An aspartate stands out from a largely hydrophobic helix at this binding site, beside a groove whose other edge is a β-strand. The target is the PqqD family peptide modification chaperone of Allosaccharopolyspora coralli, or possibly one domain of it, and the binder is a nanobody. Every structure and binding change described here is a computational prediction rather than an experimental observation.

Target sequence: MKVNLCRHVTHSAFPDGSAVLLDGKAGRYWQLNETGNLMLKHLLSGQSATETARLMGSELPVSPAQLEHDLAILITQLESANLVRRKK

Starting nanobody: DVQLVESGGGLVQPGGSLRLSCAASGDTLSLYNMGWYRQAPGKQRELVATISAYGSTNYADSVKGRFTISRDNAKNTVYLQMNSLRPEDTAVYYCNAKNKFGISPNGDYWGQGTLVTVSS

Backbone model:
């Protein structure tokens, strides 16, 4: 599954691995911790949820299947906040 | 959204033990990083212990070796086992849930708090 940032959203990363998404139209900030930001970066680069889960599963005590489920949840949460949109 | 209800507080003598519970409803705890915070009268709320959605724990220096945080996702509950209690541990204890991805402003979810009093 691939996603893009919505047009009015800017992604800014911090040195600790966390990030903010600026909704330039609404003038609001949305935070992500290091885990959420890493997931989003992989998805924005065009990697599949399966590939992302495999890569992250080598660094976390969590199965790739659970990580793939978590990636789908993240996308749904960001989409509900109008920060990303799915590509067909 | 998740709702959190703490229980298990009470009056205990120094050196005693209590086990706090935080029952979650409305959502599954597997989606959250969980924590216990406390606020003593006249003080700012402070972090006591955290447990990530993936099981990693962290403790404030003042409670290391005495308190243990745990989670039981099947019961949708987080616990704080408090041993070797001291008068300085007297506070209202709050359960906290944060989205496992850190997404804000969905924000934190807080319980109502449970009072722990440690006095002779």
């Amino acid at each position: 599954m691939k996603v893009n940032l919505c047009r009015h959203v800017t992604h800014s990363a911090f040195p600790d691995g966390s990030a903010v998404l600026l909704d330039g139209k609404a003038g609001r900030y949305w935070q992500l911790n290091e885990t959420g930001n890493l997931m989003l970066k992989h998805l924005l680069s065009g990697q599949s949820a399966t590939e992302t889960a495999r890569l992250m599963g080598s660094e976390l005590p969590v199965s790739p299947a659970q990580l793939e489920h978590d990636l789908a949840i993240l996308i749904t949460q960001l989409e509900s906040a109008n920060l990303v949109r799915r590509k067909k | 959204d998740v709702q959190l209800v703490e229980s298990g507080g009470g009056l205990v003598q120094p050196g005693g033990s209590l086990r706090l519970s935080c029952a979650a409803s409305g959502d599954t705890l597997s989606l959250y990083n969980m924590g216990w915070y406390r606020q003593a009268p006249g003080k700012q709320r402070e972090l006591v212990a955290t447990i990530s959605a993936y099981g990693s724990t962290n403790y404030a220096d003042s409670v290391k070796g005495r308190f243990t945080i745990s989670r039981d996702n099947a019961k949708n509950t987080v616990y704080l086992q408090m041993n070797s209690l001291r008068p300085e541990d007297t506070a209202v204890y709050y359960c906290n849930a944060k989205n496992k991805f850190g997404i804000s402003p969905n924000g934190d979810y807080w319980g109502q708090g449970t009072l722990v009093t440690v006095s002779s």

Residues are numbered sequentially along each chain, without an antibody numbering scheme. The aspartate is target D70. In the starting model, the nanobody's CDR3 loop lies between this helix and the strand carrying target W30, Q31 and L32, while CDR1 and CDR2 approach from the helical side. Each step makes substitutions in the nanobody and compares the result with the working design, the best so far.

## Step 1: I103L/N106G

The CDR3 pair I103L/N106G is predicted to stabilize the complex and becomes the working design. Leucine keeps isoleucine's contacts with target L32, Q77 and L78 and also reaches W30, perhaps because it branches farther from the backbone. Position 106 has no steady contact before or after, but glycine could alter the loop's shape, so neither substitution can take sole credit.

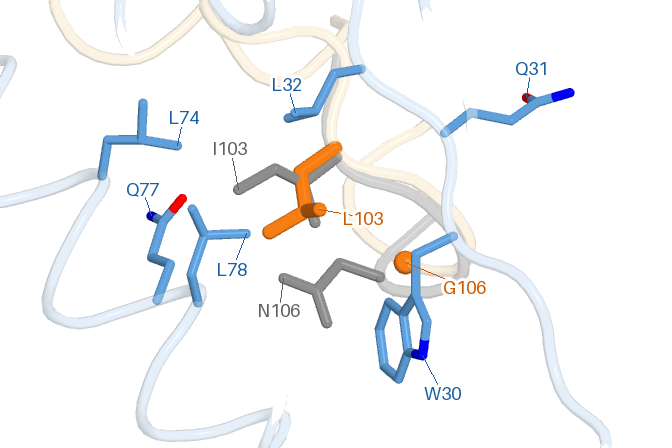
I103L/N106G near target W30, L32, Q77 and L78, with old side chains in gray, new ones in orange and target residues in blue. Dashes in these pictures mark polar contacts in a single prediction; the text goes by what most predictions agree on, which may be fewer bonds.

## Step 2: F101Y

F101Y, in CDR3, gives a predicted loss and is dropped. Phenylalanine forms a backbone hydrogen bond with target N33 and rests against G36, M39, D70, I73, L74 and Q77. The tyrosine variant cannot be placed reliably, which suggests that this arrangement has no easy way to accommodate an added hydroxyl.

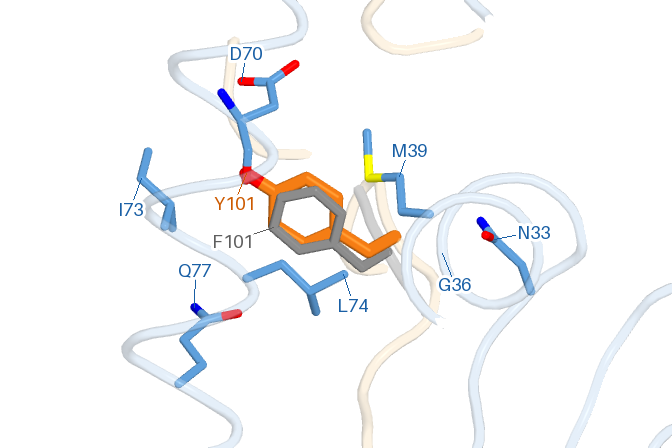
F101Y with target N33, G36, M39, D70, I73, L74 and Q77.

## Step 3: S104W

S104W is predicted to boost binding and is carried forward. This CDR3 position pairs its backbone with that of target Q31. Tryptophan preserves the pairing and lays its broad ring against Y29 and Q31, and the extra buried surface probably accounts for the gain.

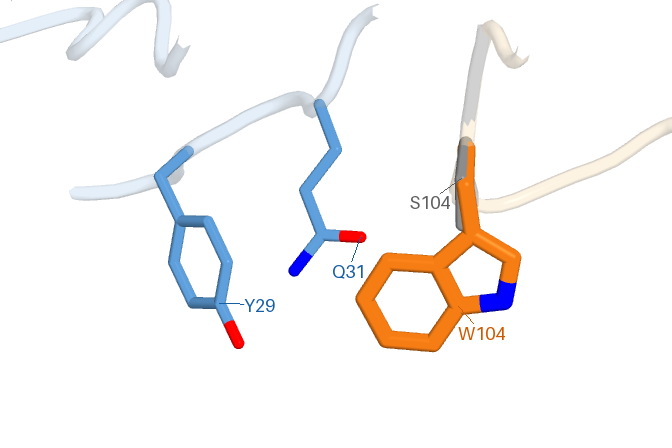
S104W beside target Y29 and Q31.

## Step 4: F101Y with W104 present

F101Y, now alongside binder W104, is predicted to destabilize the complex severely and is rejected. Phenylalanine has the same contacts as before, and tyrosine again leaves the binding mode uncertain. Extra packing on the strand apparently does not make the hydroxyl acceptable.

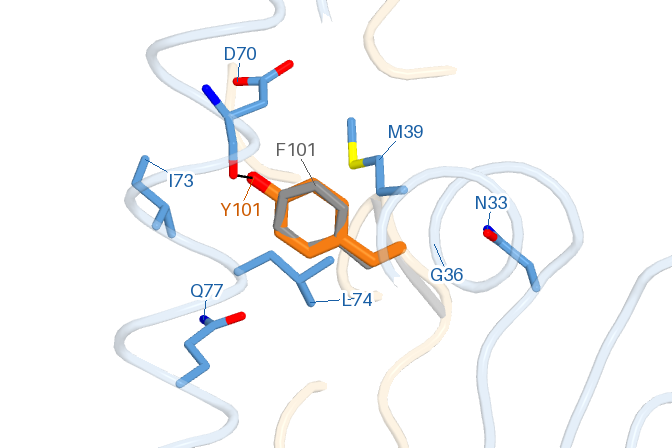
F101Y in the W104 design, near target N33, M39, D70 and L74.

## Step 5: N99H

With N99H, in CDR3, the model scores below the working design, so asparagine stays. Its hydrogen bond to target Q77 gives way to glancing contacts with N33 and Q77. Binder L103 gains a backbone bond to target Q31, but packing is lost between binder F101, L103 and W104 and target Q77, W30 and Y29, respectively. The larger ring seems to shift this version of the loop.

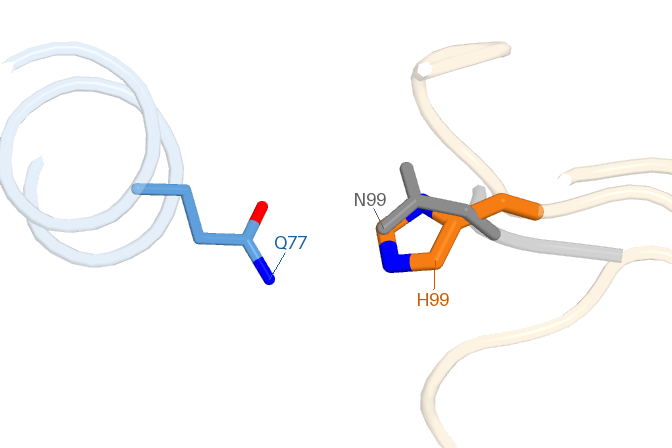
N99H beside target Q77.

## Step 6: K100I/F101Y/W104S

K100I/F101Y/W104S is predicted to be advantageous and becomes the working design. Position 100 keeps its backbone bond to target N33 but gives up its packing and salt bridge with D70. Binder Y101 now hydrogen-bonds to D70, retains the N33 backbone bond, and packs against target T35, G36, M39, D70 and L74. Serine at 104 keeps the Q31 backbone pairing without tryptophan's packing. Elsewhere, binder D1 forms a salt bridge with target R28, and binder D27 packs against and hydrogen-bonds to target Q77.

This sequence differs from the step 2 variant only by K100I. One reading is that lysine and tyrosine compete for D70, so removing the lysine lets the hydroxyl settle there.

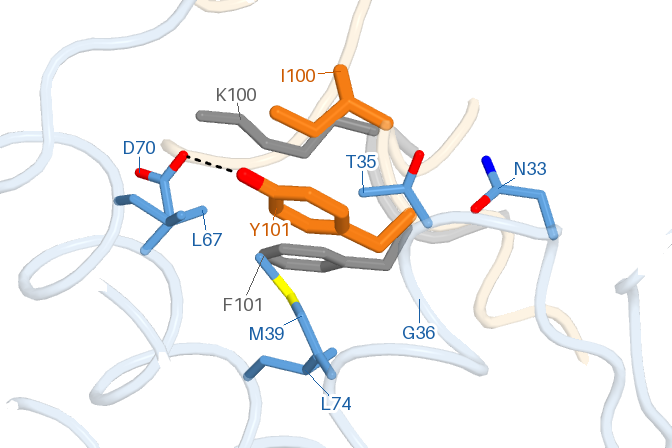
K100I/F101Y near target N33, T35, M39, D70 and L74.

## Step 7: S30P/Y32S/G106V

S30P/Y32S/G106V brings a large predicted loss and is discarded. In CDR1, S30 and Y32 only graze target I73 and Q77, respectively, while G106 in CDR3 brushes target Y29 and Q31. Such light contacts hardly explain why the variant has no dependable placement. Altered loop shapes might, though the three effects cannot be separated.

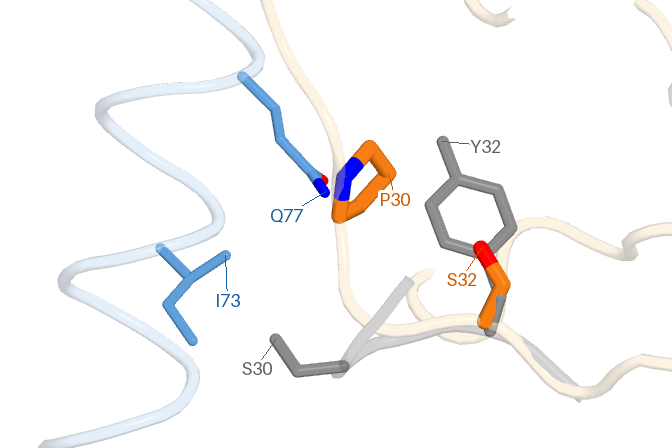
S30P/Y32S near target I73 and Q77, with the variant laid onto the earlier design's pose.

## Step 8: N99H with I100 and Y101 present

N99H in this background is predicted to stabilize the complex and is adopted. Unlike in step 5, histidine maintains the hydrogen bond to target Q77, perhaps because the revised loop positions it differently. Binder Y101 and L103 both lose contact with target L74, so the contacts alone do not explain the gain.

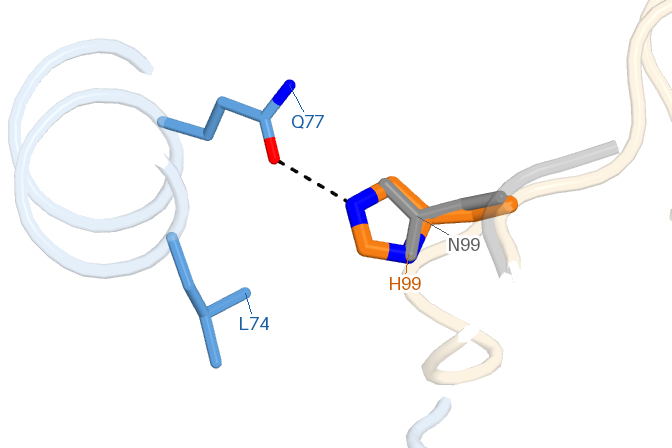
N99H near target L74 and Q77.

## Step 9: Y54S

The CDR2 substitution Y54S is predicted to diminish binding and is not kept. Tyrosine covers target V62, Q66 and D70 and hydrogen-bonds to D70. Serine also has a hydroxyl but makes no lasting contact, presumably because it is too short.

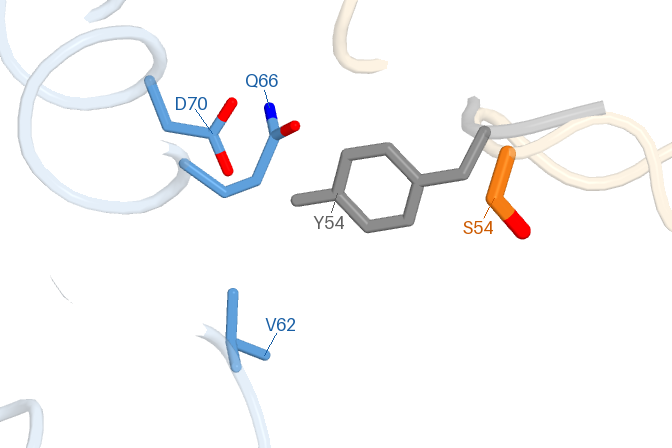
Y54S with target V62, Q66 and D70.

## Step 10: L31D

L31D, in CDR1, is predicted to be highly damaging, and leucine stays. It sits against target D70, I73 and L74, whereas the aspartate variant finds no convincing pose. The likely cost is twofold: hydrophobic packing disappears, and a negative charge arrives next to D70.

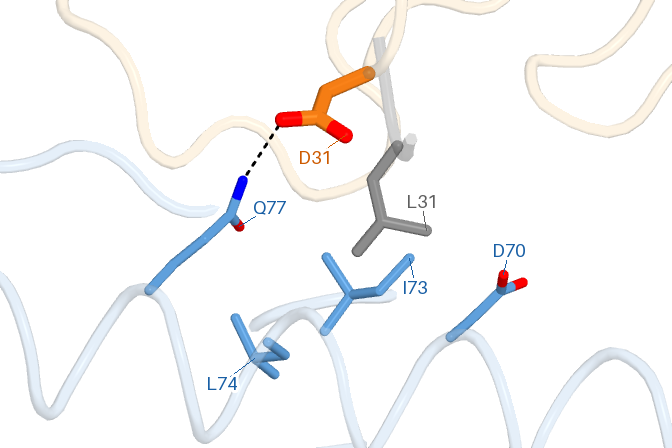
L31D facing target D70, I73 and L74.

## Step 11: S30I

S30I is predicted to be tolerated, with no clear gain, and the working design is unchanged. Isoleucine turns serine's glancing touch on target I73 into a packing contact. This CDR1 position probably lies too near the rim for that to matter.

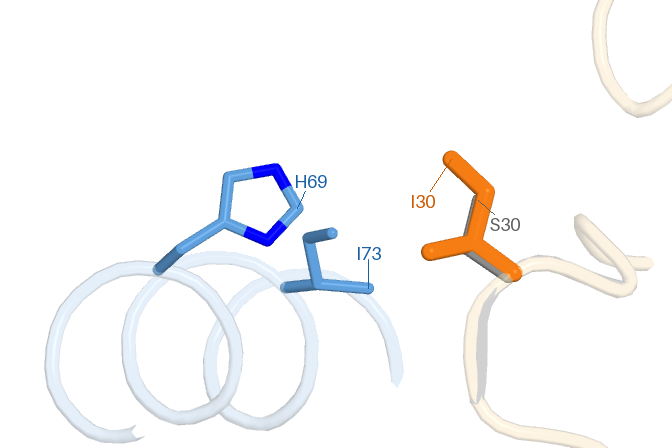
S30I near target H69 and I73.

## Step 12: L31H/Y32W/G107S

L31H/Y32W/G107S scores far below the working design in the prediction and is set aside. The variant has no reliable pose. Histidine puts a polar ring where leucine meets target D70, I73 and L74, a plausible cause. However, binder Y32 and G107, which lightly touch target Q77 and Q31, also become larger and may contribute.

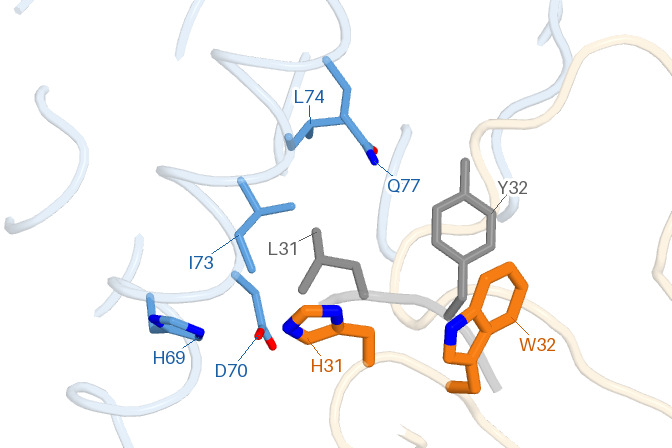
L31H/Y32W near target D70, I73, L74 and Q77.

## Step 13: Y101F

The reversion Y101F is predicted to destabilize the complex sharply, so tyrosine remains. Phenylalanine keeps the backbone bond to target N33 and the packing on T35, G36, M39 and D70, and even adds L74. What it lacks is the hydrogen bond to D70. With binder K100 gone, that bond appears to be worth much more than the added packing.

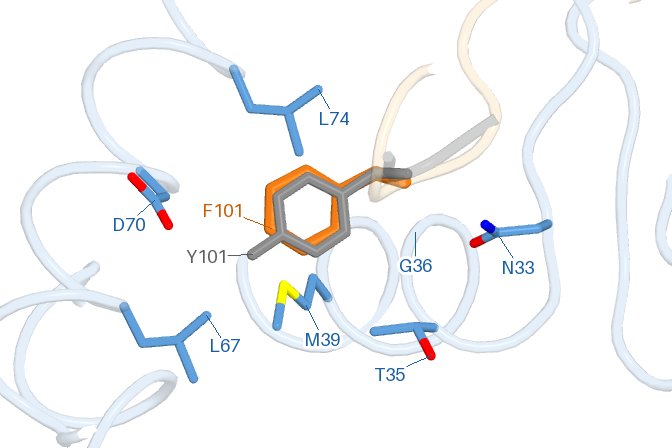
Y101F among target N33, T35, M39, D70 and L74.

## Step 14: L31K/L103R/S104F

For L31K/L103R/S104F the predicted loss is large, and none is retained. The model cannot place the variant with confidence. Charged side chains replace binder L31 on the helix and binder L103 against target W30, L32 and L78, while phenylalanine removes serine's hydroxyl beside target Q31. Burying charge is the likelier problem, since position 104 accepted an aromatic ring earlier, but no substitution is isolated.

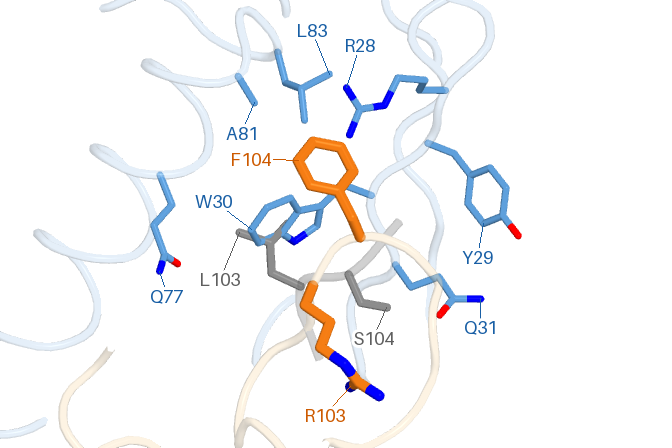
L103R/S104F near target Y29, W30, Q31 and Q77.

## Step 15: Y54E

Y54E is predicted to diminish binding and is dropped. Like serine, glutamate fails to hold any of tyrosine's contacts with target V62, Q66 and D70. Repulsion from D70 may contribute, but the loss of the ring and its well-placed hydroxyl would explain both results.

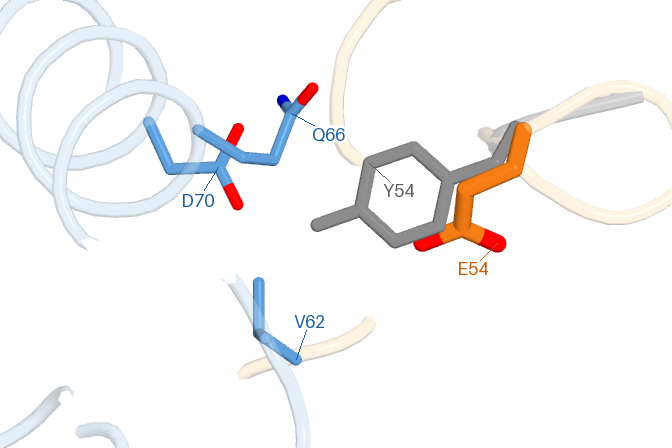
Y54E with target V62, Q66 and D70.

## Step 16: G102T

G102T is predicted to be severely damaging, so this CDR3 glycine stays. It lightly touches target Q31, L32 and N33, and with threonine the pose becomes uncertain. A branched side chain may crowd the strand or prevent a backbone conformation that glycine allows.

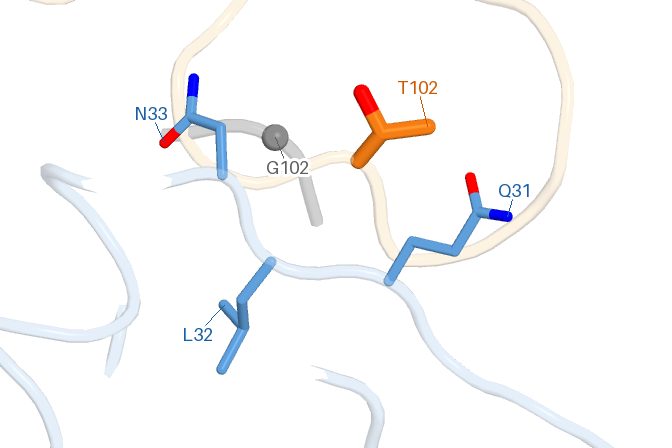
G102T alongside target Q31, L32 and N33.

## Step 17: D27S/L31I/Y101K

D27S/L31I/Y101K is predicted to diminish binding greatly and is rejected. No trustworthy pose emerges. The substitutions remove the aspartate that bonds to target Q77, reshape the side chain against I73 and L74, and take away the ring and hydroxyl at D70. Step 13 makes the tyrosine's loss a reasonable suspect, although all three could matter.

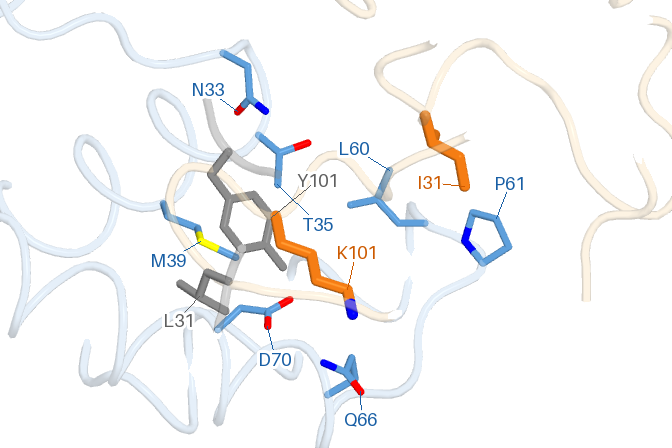
L31I/Y101K near target N33, T35, M39, Q66 and D70.

## Step 18: S30R

S30R scores about level with the working design in the model and is not adopted. Arginine packs on target I73, as isoleucine did. Similar results from such different side chains suggest an exposed, permissive position.

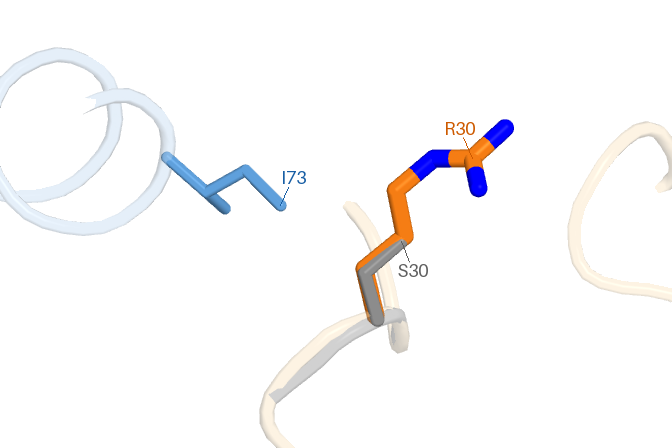
S30R beside target I73.

## Step 19: S104Q

S104Q is predicted to be neutral, and serine is retained. Glutamine keeps the backbone pairing with target Q31 but loses serine's additional hydrogen bond to it, while binder L103 regains contact with target L74. These changes may offset each other.

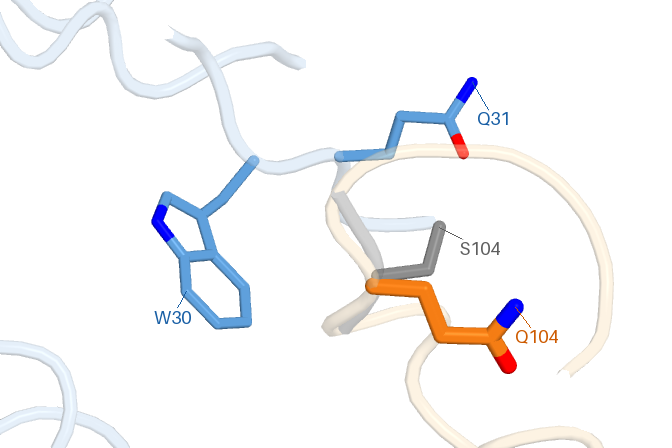
S104Q near target W30 and Q31.

## The resulting design

The best design overall is that of step 8, carrying N99H/K100I/F101Y/I103L/N106G. It has a confidently modelled interface and is predicted to bind far better than the starting nanobody.

Final nanobody: DVQLVESGGGLVQPGGSLRLSCAASGDTLSLYNMGWYRQAPGKQRELVATISAYGSTNYADSVKGRFTISRDNAKNTVYLQMNSLRPEDTAVYYCNAKHIYGLSPGGDYWGQGTLVTVSS

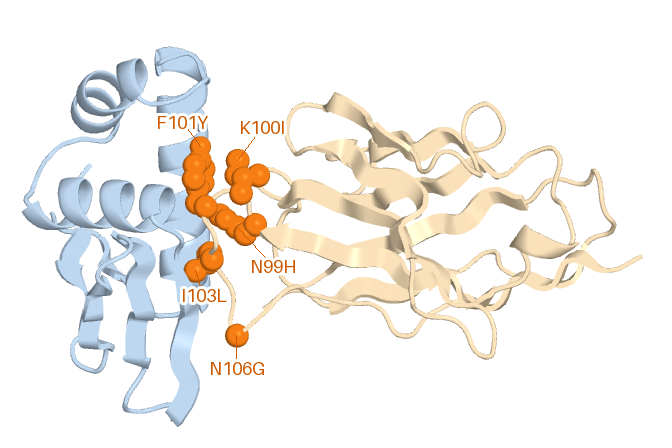
The whole final complex, with the target in pale blue, the binder in pale orange and the side chains that differ from the start as orange spheres.

## What the target asks of a binder

The predictions favor a CDR3 that makes backbone bonds to target N33 and Q31 through positions 100, 101 and 104, with glycine at 102 and leucine at 103 against target W30, L32 and L78. They favor tyrosines at binder positions 54 and 101, both hydrogen-bonded to target D70, and leucine at 31 on the hydrophobic face of the helix. Binder D27 and H99 supply polar partners for target Q77.

Context matters: tyrosine at 101 is favored with isoleucine at 100 but disfavored with lysine, and histidine at 99 helps only in the revised loop. Position 30 accepts isoleucine or arginine without predicted benefit, and 104 accommodates several side chains. The predictions argue against an acid at 31, serine or glutamate at 54, threonine at 102, and losing the hydroxyl at 101 once it has access to target D70.